# Substitutions in an antibody Fv against a rubrerythrin domain protein

The target was the rubrerythrin diiron-binding domain-containing protein from Chloroflexota bacterium.

Target sequence: MTVQTSHHYRSSGGIQSPIDDQLYDLLQALTSKCEAIEAYAKYEEDADGDAKQLFQELARDDTRHAERLLEQLRNRLNR

Starting Fv, numbered sequentially along each chain: VH: QVQLVQSGAEVKKPGASVKVSCKAFGYGFLTASIHWVRQAPGQGLEWVGWIAPLNGYTNYAQKFQGRVTMTRDTSISTAYMELSRLRSDDTAVYYCAREDKELEAFDIWGQGTMVTVSS VL: DIQMTQSPSSVSASVGDRVTIACRASESIDNKLNWYQQRPGKAPQLLIYAASNLASGVPSRFSGSGSGTDFTLTINSLQPEDFATYYCQQNDGPPDTFGGGTKLEIK

Backbone model:
């Protein structure tokens, strides 16, 4: 899964994005983390031993990152 | 004020199931993982597993795999732990705890729920 | 699983004493070691995180040190309210594991 920060959303060509760049970037980063966690959950089901443990660690780390991104979003939306 | 409030004490017979609730107050429920830790009478702390309220991801200690299910209801900011096929050595106080994502530590604990399993 | 060994299992000391509690991990956990205080009949409370950082509101008489496999909790100038059981906990890899606890009794 690739998160793209596209010039199409940030173009100076007269079309204004419905959300600002900071909000867009936070949403894209959070989505990327959630997708990674979902993938790691599947990978750990396939794995055993050290690899399984590593995927569980990656999922936990990315969950912490997703939680931090969500807190930033909540703060930005003034909630 | 930030707090976790758990459901009341339970008395169960061997072979039954118990479901303990943990309601979060004062913070964004989706922004922190919930861990479950138990303590048998006079004994130390034992990690049971955790759930991410954000997406429902769970991970359980091997000892409980197949007997424990952790869920959450994000509409009421509540996490649940269900333990099945209860045995007398499951008698313990069950705590939920919030993991602070920056500290990577359990900074807020529920008051505990006593589960007694007796023949 | 990473095994956490705490010592001593109990200690009795006087107000004003210095007390040191040890925690050893079965493999290196870098600085990923937390300490909790549990007063009788109460839930645990976070005391130290990342081996040496005081949690909010924790008195400066508490300190943590160590890295790798050997960690210590030190209480300087022991106070009556420090009567509690202390647990170390590693969070380097699942499952999270706790030490067996150290019961501190105040004379």
């Amino acid at each position: 899964m690739t998160v793209q920060t596209s010039h199409h959303y940030r173009s100076s060509g007269g079309i204004q994005s419905p959300i600002d760049d900071q909000l867009y970037d936070l949403l894209q980063a959070l989505t990327s983390k959630c997708e990674a966690i979902e993938a790691y959950a599947k990978y750990e089901e396939d794995a055993d031993g050290d690899a399984k443990q590593l995927f569980q660690e990656l999922a936990r780390d990315d969950t912490r990152h997703a939680e931090r991104l969500l807190e930033q979003l909540r703060n930005r939306l003034n909630r | 004020q930030v707090q976790l409030v758990q459901s009341g004490a339970e008395v169960k017979k061997p072979g039954a199931s118990v479901k303990v609730s943990c309601k979060a107050f004062g913070y964004g429920f989706l922004t922190a993982s919930i861990h479950w830790v138990r303590q048998a009478p006079g004994q130390g702390l034992e990690w049971v597993g955790w759930i991410a309220p954000l997406n429902g991801y769970t991970n359980y200690a091997q000892k409980f795999q197949g007997r424990v299910t952790m869920t959450r209801d994000t509409s009421i900011s509540t996490a649940y732990m269900e333990l099945s096929r209860l045995r007398s050595d499951d008698t313990a106080v069950y705590y939920c705890a919030r993991e602070d994502k920056e500290l990577e530590a359990f900074d807020i604990w529920g008051q505990g729920t006593m589960v007694t399993v007796s023949s | 699983d990473i095994q956490m060994t705490q010592s001593p299992s109990s200690v009795s000391a006087s107000v004003g004493d210095r007390v040191t509690i040890a925690c050893r991990a079965s493999e290196s956990i870098d600085n990923k070691l937390n300490w909790y205080q549990q007063r009788p009949g109460k839930a645990p409370q976070l005391l130290i995180y990342a081996a040496s950082n005081l949690a909010s509101g924790v008195p400066s008489r508490f300190s943590g040190s160590g890295s790798g496999t050997d960690f210590t909790l030190t209480i300087n100038s022991l106070q009556p309210e420090d009567f509690a059981t202390y647990y170390c906990q590693q969070n380097d890899g699942p499952p999270d594991t706790f030490g067996g606890g150290t019961k501190l009794e105040i004379k």

All structures and effects on binding described here were computed, and none was measured.

## Round 1: VH Ser33 to Arg

VH Ser33 in CDR-H1, which hydrogen-bonded to target Glu67 through both backbone and side chain, was replaced with Arg. The variant was expected to be a much weaker binder than the starting design, which remained the parent. No reliable pose emerged, so new contacts could not be assigned. Although arginine can pair with glutamate, it was probably too long for a site where serine already reached its partner.

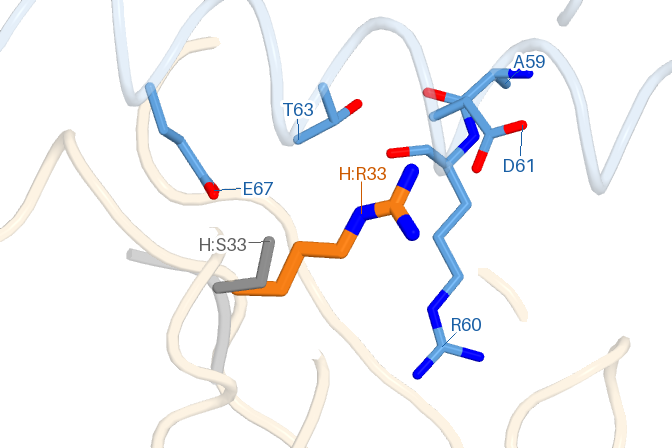
VH Ser33 to Arg, overlaid on the parent's pose near target Arg60, Thr63 and Glu67, with the old side chain in gray, the new one in orange and target residues in blue. Dashes in these pictures mark polar contacts in a single prediction; the description keeps to bonds found in a majority of the models.

## Round 2: VL Pro95 to Thr

VL Pro95 in CDR-L3 had no consistent contact with the target. With Thr in its place, the Fv was expected to be a stronger binder, and it became the parent. The threonine only grazed target Arg60, but the nearby backbone of VL Gly93 gained a hydrogen bond to that arginine. Elsewhere, VH Lys101 stopped packing against target Arg64. Removing the proline ring may have freed the loop to turn its backbone toward the target.

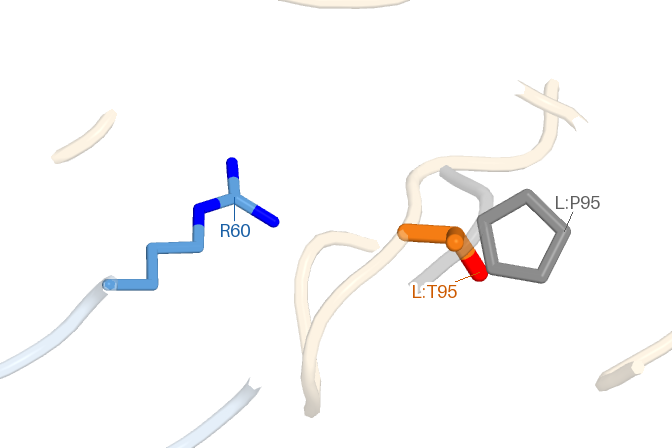
VL Pro95 to Thr, beside target Arg60.

## Round 3: VH Ser33 to Asn and VH Glu102 to Ala

VH Ser33, the hydrogen-bonding partner of target Glu67, was changed to Asn. At the same time, Ala replaced VH Glu102 in CDR-H3, which lay against target Arg68 and formed a salt bridge with it. A much weaker binder was expected, and the parent was kept. The complex could not be modelled with confidence. Crowding at VH position 33 and loss of the charge pair were both plausible causes, but their effects could not be separated.

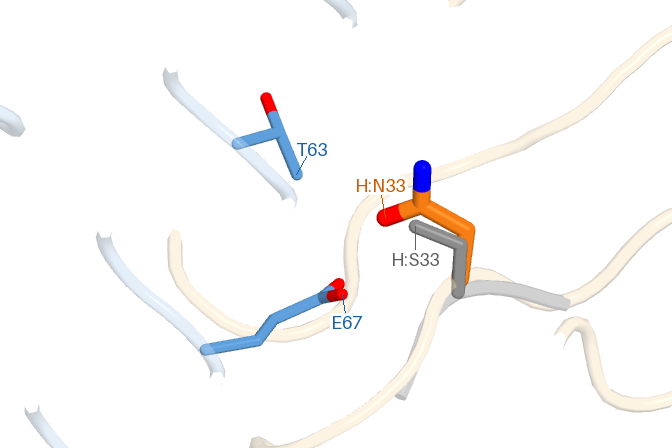
VH Ser33 to Asn, overlaid on the parent's pose near target Thr63 and Glu67.

## Round 4: VH Gly28 to Ser and VH Ala32 to Tyr

In CDR-H1, VH Gly28 was changed to Ser and VH Ala32 to Tyr. The old residues had made only marginal contact with target Arg74 and Glu67, respectively. This variant was expected to be a stronger binder, and both substitutions were carried forward.

VH Ser28 packed against target Arg74 and hydrogen-bonded to it, while VH Tyr32 brushed target Glu67 and Glu71. VH Lys101 regained its packing against target Arg64 and exchanged packing against target Glu71 for a salt bridge. VL Asp92 also came near target Glu57, a potentially repulsive pairing. The added polar contacts probably helped, although neither substitution was tested alone on that parent.

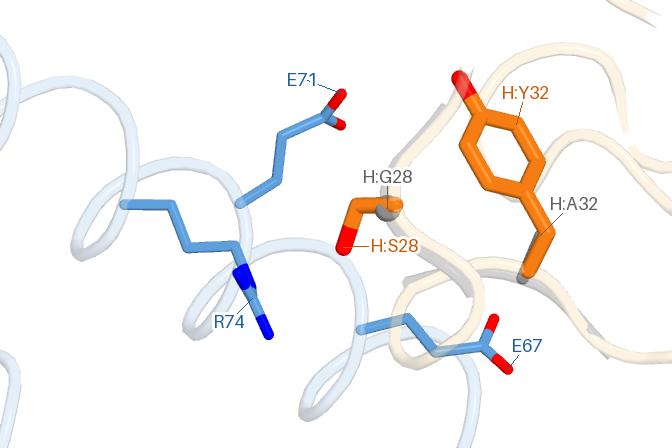
VH Gly28 to Ser and VH Ala32 to Tyr, with target Glu67, Glu71 and Arg74.

## Round 5: VH Ser28 to Gln and VH Asn59 to Leu

Gln replaced VH Ser28, the partner of target Arg74, and Leu replaced VH Asn59 in CDR-H2, which lightly touched target Gln56. The variant was expected to bind about as well as the parent and was not adopted.

VH Gln28 kept the contacts with target Arg74 and added a hydrogen bond to target Asn75, while VH Leu59 rested against target Gln56. VH Thr31 and VH Lys101 gained packing against target Glu67 and Glu71, respectively, and the VL Pro94 backbone bonded to target Arg60. These extra contacts brought no predicted benefit, perhaps because they contributed little or because the two substitutions offset each other.

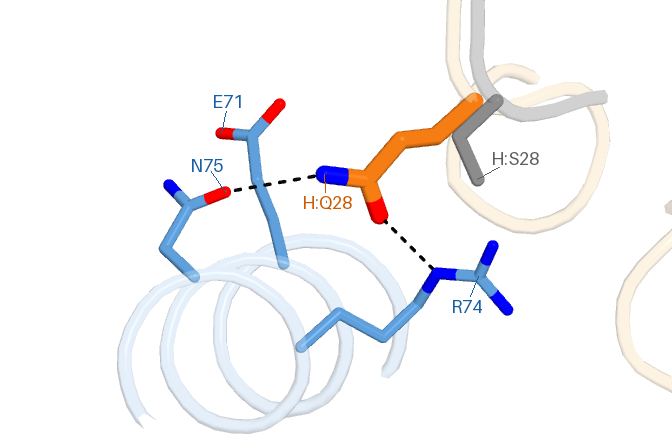
VH Ser28 to Gln, with target Glu71, Arg74 and Asn75.

## Round 6: VH Tyr57 to His

VH Tyr57 in CDR-H2 packed against target Ile37, Ala41, Glu44 and Ala59, and hydrogen-bonded to that glutamate. Substituting His was expected to give a weaker binder, so the tyrosine stayed. Histidine retained only the packing against target Ile37 and Ala59, although VH Leu54 gained contact with target Leu70. The smaller, more polar ring probably covered this largely nonpolar patch less well and fell short of the glutamate.

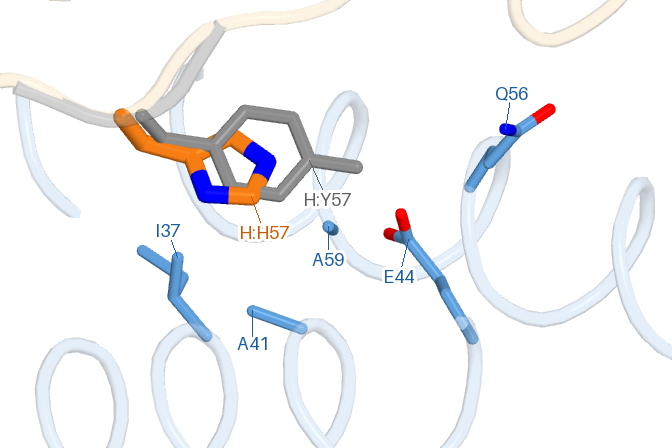
VH Tyr57 to His, among target Ile37, Ala41, Glu44 and Ala59.

## Round 7: VL Pro94 to Ala

Ala was introduced at VL Pro94, a CDR-L3 residue lying against target Gln53, Gln56 and Glu57. Expected binding was essentially unchanged, and the parent was retained. Alanine still touched target Gln56 and Glu57 but lost Gln53, while VH Asn59 gained packing and a hydrogen bond with target Gln56. A small side chain seemed sufficient here, with or without the proline ring.

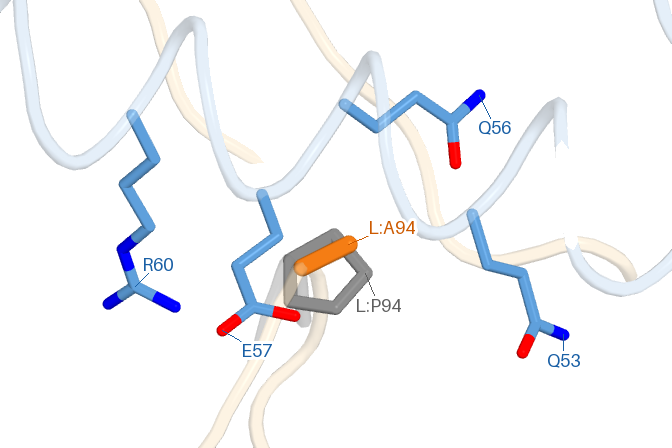
VL Pro94 to Ala, with target Gln53, Gln56, Glu57 and Arg60.

## Round 8: VH Glu99 to Ile

VH Glu99 in CDR-H3, which formed salt bridges with target Arg60 and Arg64, was changed to Ile. The result was expected to be a far weaker binder and was set aside. Isoleucine made only glancing contact with target Arg60. In addition, VH Lys101 lost its packing against target Arg64 and its salt bridge with target Glu71, and VL Gly93 lost its bond to target Arg60. The carboxylate probably both balanced the arginines' charge and held them in place for neighboring contacts, which a hydrocarbon side chain could not do.

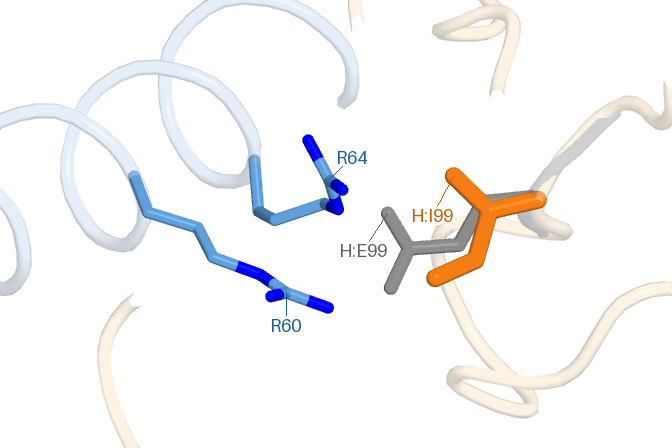
VH Glu99 to Ile, facing target Arg60 and Arg64.

## Round 9: VH Tyr32 to Thr

VH Tyr32, in light contact with target Glu67 and Glu71, was replaced with Thr. A weaker binder was expected, and the parent stood. Threonine grazed only target Glu67. VH Lys101 lost its packing against target Arg64, and its salt bridge with target Glu71 gave way to simple packing. The aromatic ring may therefore have supported the surrounding loops despite touching the target so little.

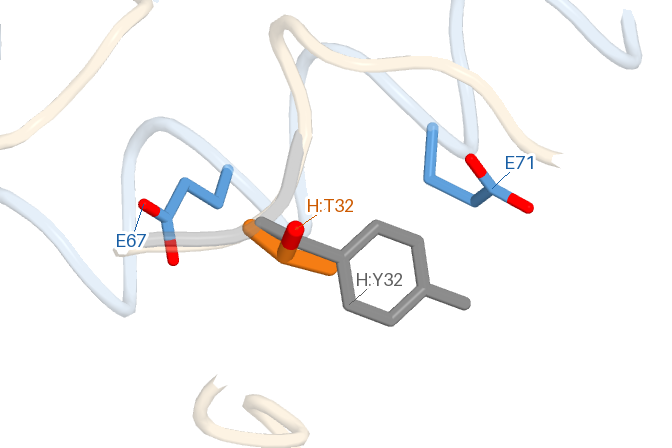
VH Tyr32 to Thr, near target Glu67 and Glu71.

## Round 10: VL Thr95 to Arg

Arg was substituted for VL Thr95, which just reached target Arg60. The variant was expected to be neither a stronger nor a weaker binder, so Thr was kept. The arginine hydrogen-bonded to target Gln56, VH Lys101 gained packing against target Glu71, and VL Asp92 no longer lay close to target Glu57. The similar showing of two such different side chains suggested that the gain in round 2 came mainly from removing proline.

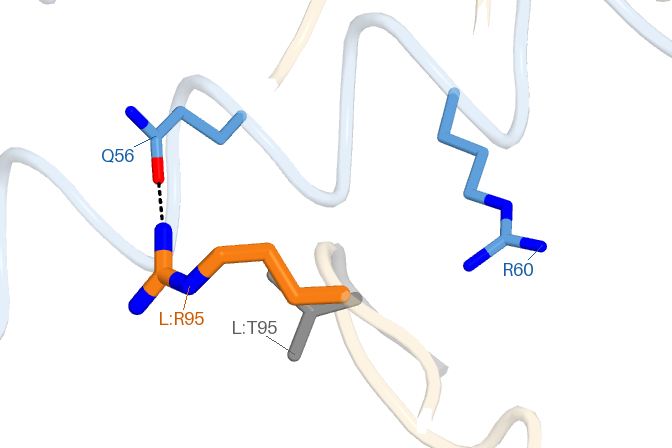
VL Thr95 to Arg, with target Gln56 and Arg60.

## Round 11: VH Tyr32 to Arg

VH Tyr32, which skirted the acidic target residues Glu67 and Glu71, was next changed to Arg. This Fv was expected to be a weaker binder than the parent and was dropped. The arginine nevertheless formed a salt bridge with target Glu71, against which VH Lys101 also gained packing. The contacts thus did not explain the result, but together with round 9 it suggested that the ring mattered more here than a complementary charge.

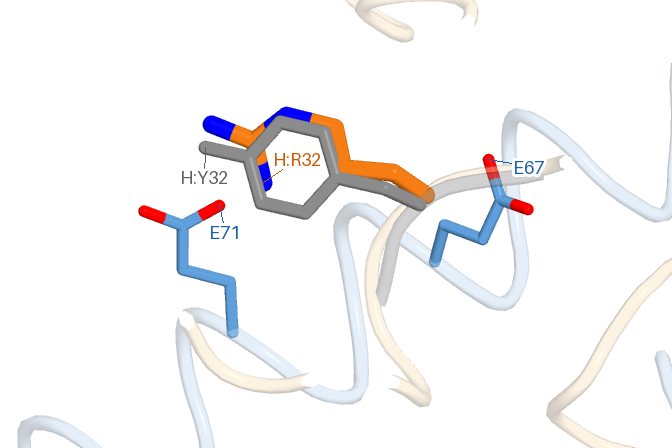
VH Tyr32 to Arg, near target Glu67 and Glu71.

## Round 12: VH Leu30 to Tyr

VH Leu30 in CDR-H1 sat against target Leu70. With Tyr at this position, the Fv was expected to be a weaker binder, and the leucine was retained. Tyrosine packed against the same target residue, leaving no obvious cause in the contacts. An aliphatic side chain may simply have fitted better than a larger, more polar ring.

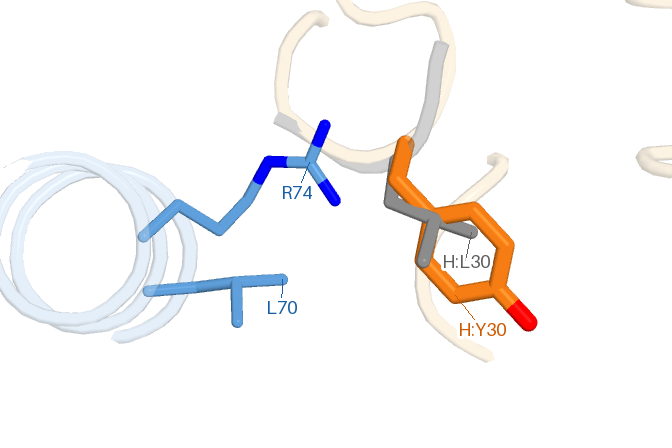
VH Leu30 to Tyr, beside target Leu70 and Arg74.

## Round 13: VH Tyr57 to Trp

Trp replaced VH Tyr57, which spanned target Ile37, Ala41 and Ala59 and bonded to target Glu44. The expectation was of a much weaker binder, and the parent remained in place. Tryptophan kept the packing against target Ala41 and Ala59 but lost the contacts with Ile37 and Glu44. Its broader ring system probably could not settle into the space that tyrosine occupied.

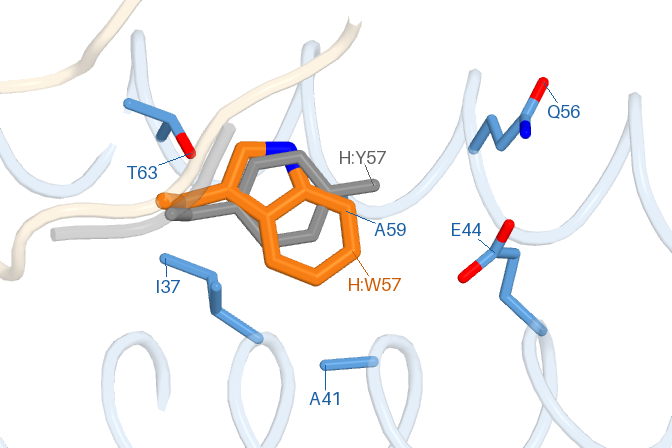
VH Tyr57 to Trp, among target Ile37, Ala41, Glu44, Ala59 and Thr63.

## Round 14: VH Tyr57 to Phe

Changing VH Tyr57 to Phe removed only the hydroxyl group, the hydrogen-bonding partner of target Glu44. The variant was expected to be a weaker binder and was not carried forward. Phenylalanine still covered target Ile37, Ala41 and Ala59, and VH Leu54 gained packing against target Leu70, but the contacts with target Glu44 disappeared. All three replacements for this tyrosine lost the hydrogen bond, and Phe gave the most direct indication that it mattered.

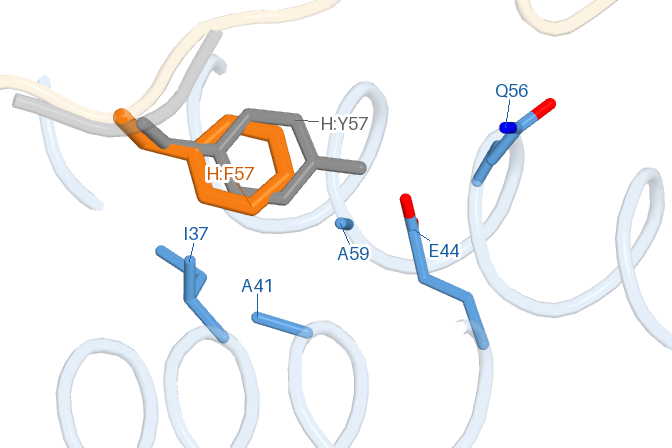
VH Tyr57 to Phe, among target Ile37, Ala41, Glu44 and Ala59.

## Round 15: VH Asn55 to Thr

VH Asn55 in CDR-H2, which made slight contact with target Ile37, was replaced with Thr. A stronger binder was expected, and this variant became the parent. Threonine itself only brushed target Cys34 and Ile37, but the adjacent VH Leu54 gained packing against target Cys34 and Leu70. The branched, less polar side chain may have suited this hydrophobic surface and helped seat the neighboring leucine.

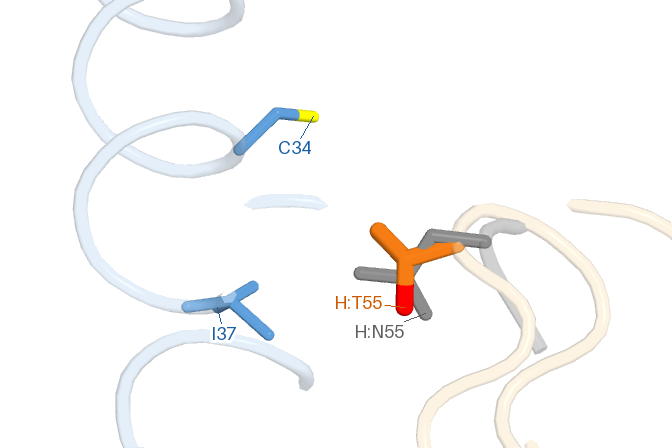
VH Asn55 to Thr, with target Cys34 and Ile37.

## Round 16: VH Lys101 to Glu

VH Lys101 in CDR-H3 lay along target Arg64, Glu67 and Arg68 and formed a salt bridge with target Glu71. Reversing its charge with Glu was expected to yield a weaker binder, so the lysine was kept. Glutamate packed against the same residues, but it lost the salt bridge and placed a negative charge near target Glu67. These costs apparently outweighed any attraction to the nearby arginines.

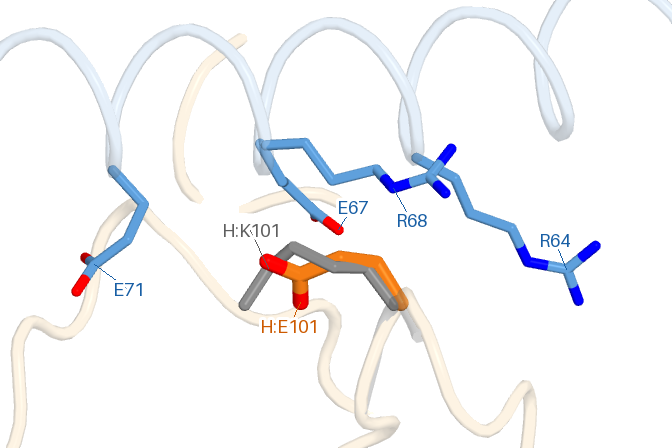
VH Lys101 to Glu, with target Arg64, Glu67, Arg68 and Glu71.

## The final design and the target's preferences

The best design overall was the round 15 variant, which carried VH Gly28 to Ser, VH Ala32 to Tyr, VH Asn55 to Thr and VL Pro95 to Thr. It was expected to be a much stronger binder than the starting Fv, and its interface was modelled with confidence.

Final Fv: VH: QVQLVQSGAEVKKPGASVKVSCKAFGYSFLTYSIHWVRQAPGQGLEWVGWIAPLTGYTNYAQKFQGRVTMTRDTSISTAYMELSRLRSDDTAVYYCAREDKELEAFDIWGQGTMVTVSS VL: DIQMTQSPSSVSASVGDRVTIACRASESIDNKLNWYQQRPGKAPQLLIYAASNLASGVPSRFSGSGSGTDFTLTINSLQPEDFATYYCQQNDGPTDTFGGGTKLEIK

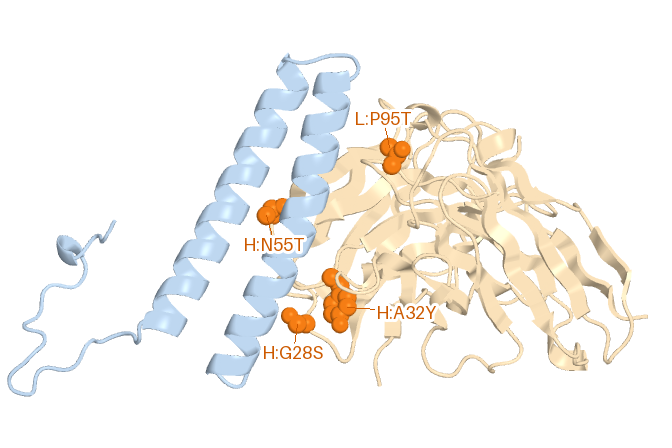
The whole final complex, with the target in pale blue, the Fv in pale orange and the side chains that differ from the start as orange spheres.

Against this helical surface, the predictions favored charges matched position by position. An acidic side chain was preferred at VH Glu99, facing target Arg60 and Arg64, and a basic one at VH Lys101, reaching target Glu71. VH Glu102, VH Glu104 and VL Asp96 paired with target Arg68, Arg64 and Arg60, respectively, although none was varied alone.

The predictions also favored VH Tyr57, with its ring on a nonpolar patch and its hydroxyl at target Glu44, the small VH Ser33 at target Glu67, and the aliphatic VH Leu30 at target Leu70. VH Trp50 and VH Leu54 supplied further packing but were not varied. Residues with little direct contact counted too: the preferred choices were Tyr at VH position 32, Thr at VH position 55, and Thr or Arg rather than Pro at VL position 95.

The single substitutions that the predictions most disfavored were Arg at VH position 33, Trp at VH position 57 and Ile at VH position 99. Added hydrogen bonds or salt bridges did not by themselves ensure stronger predicted binding.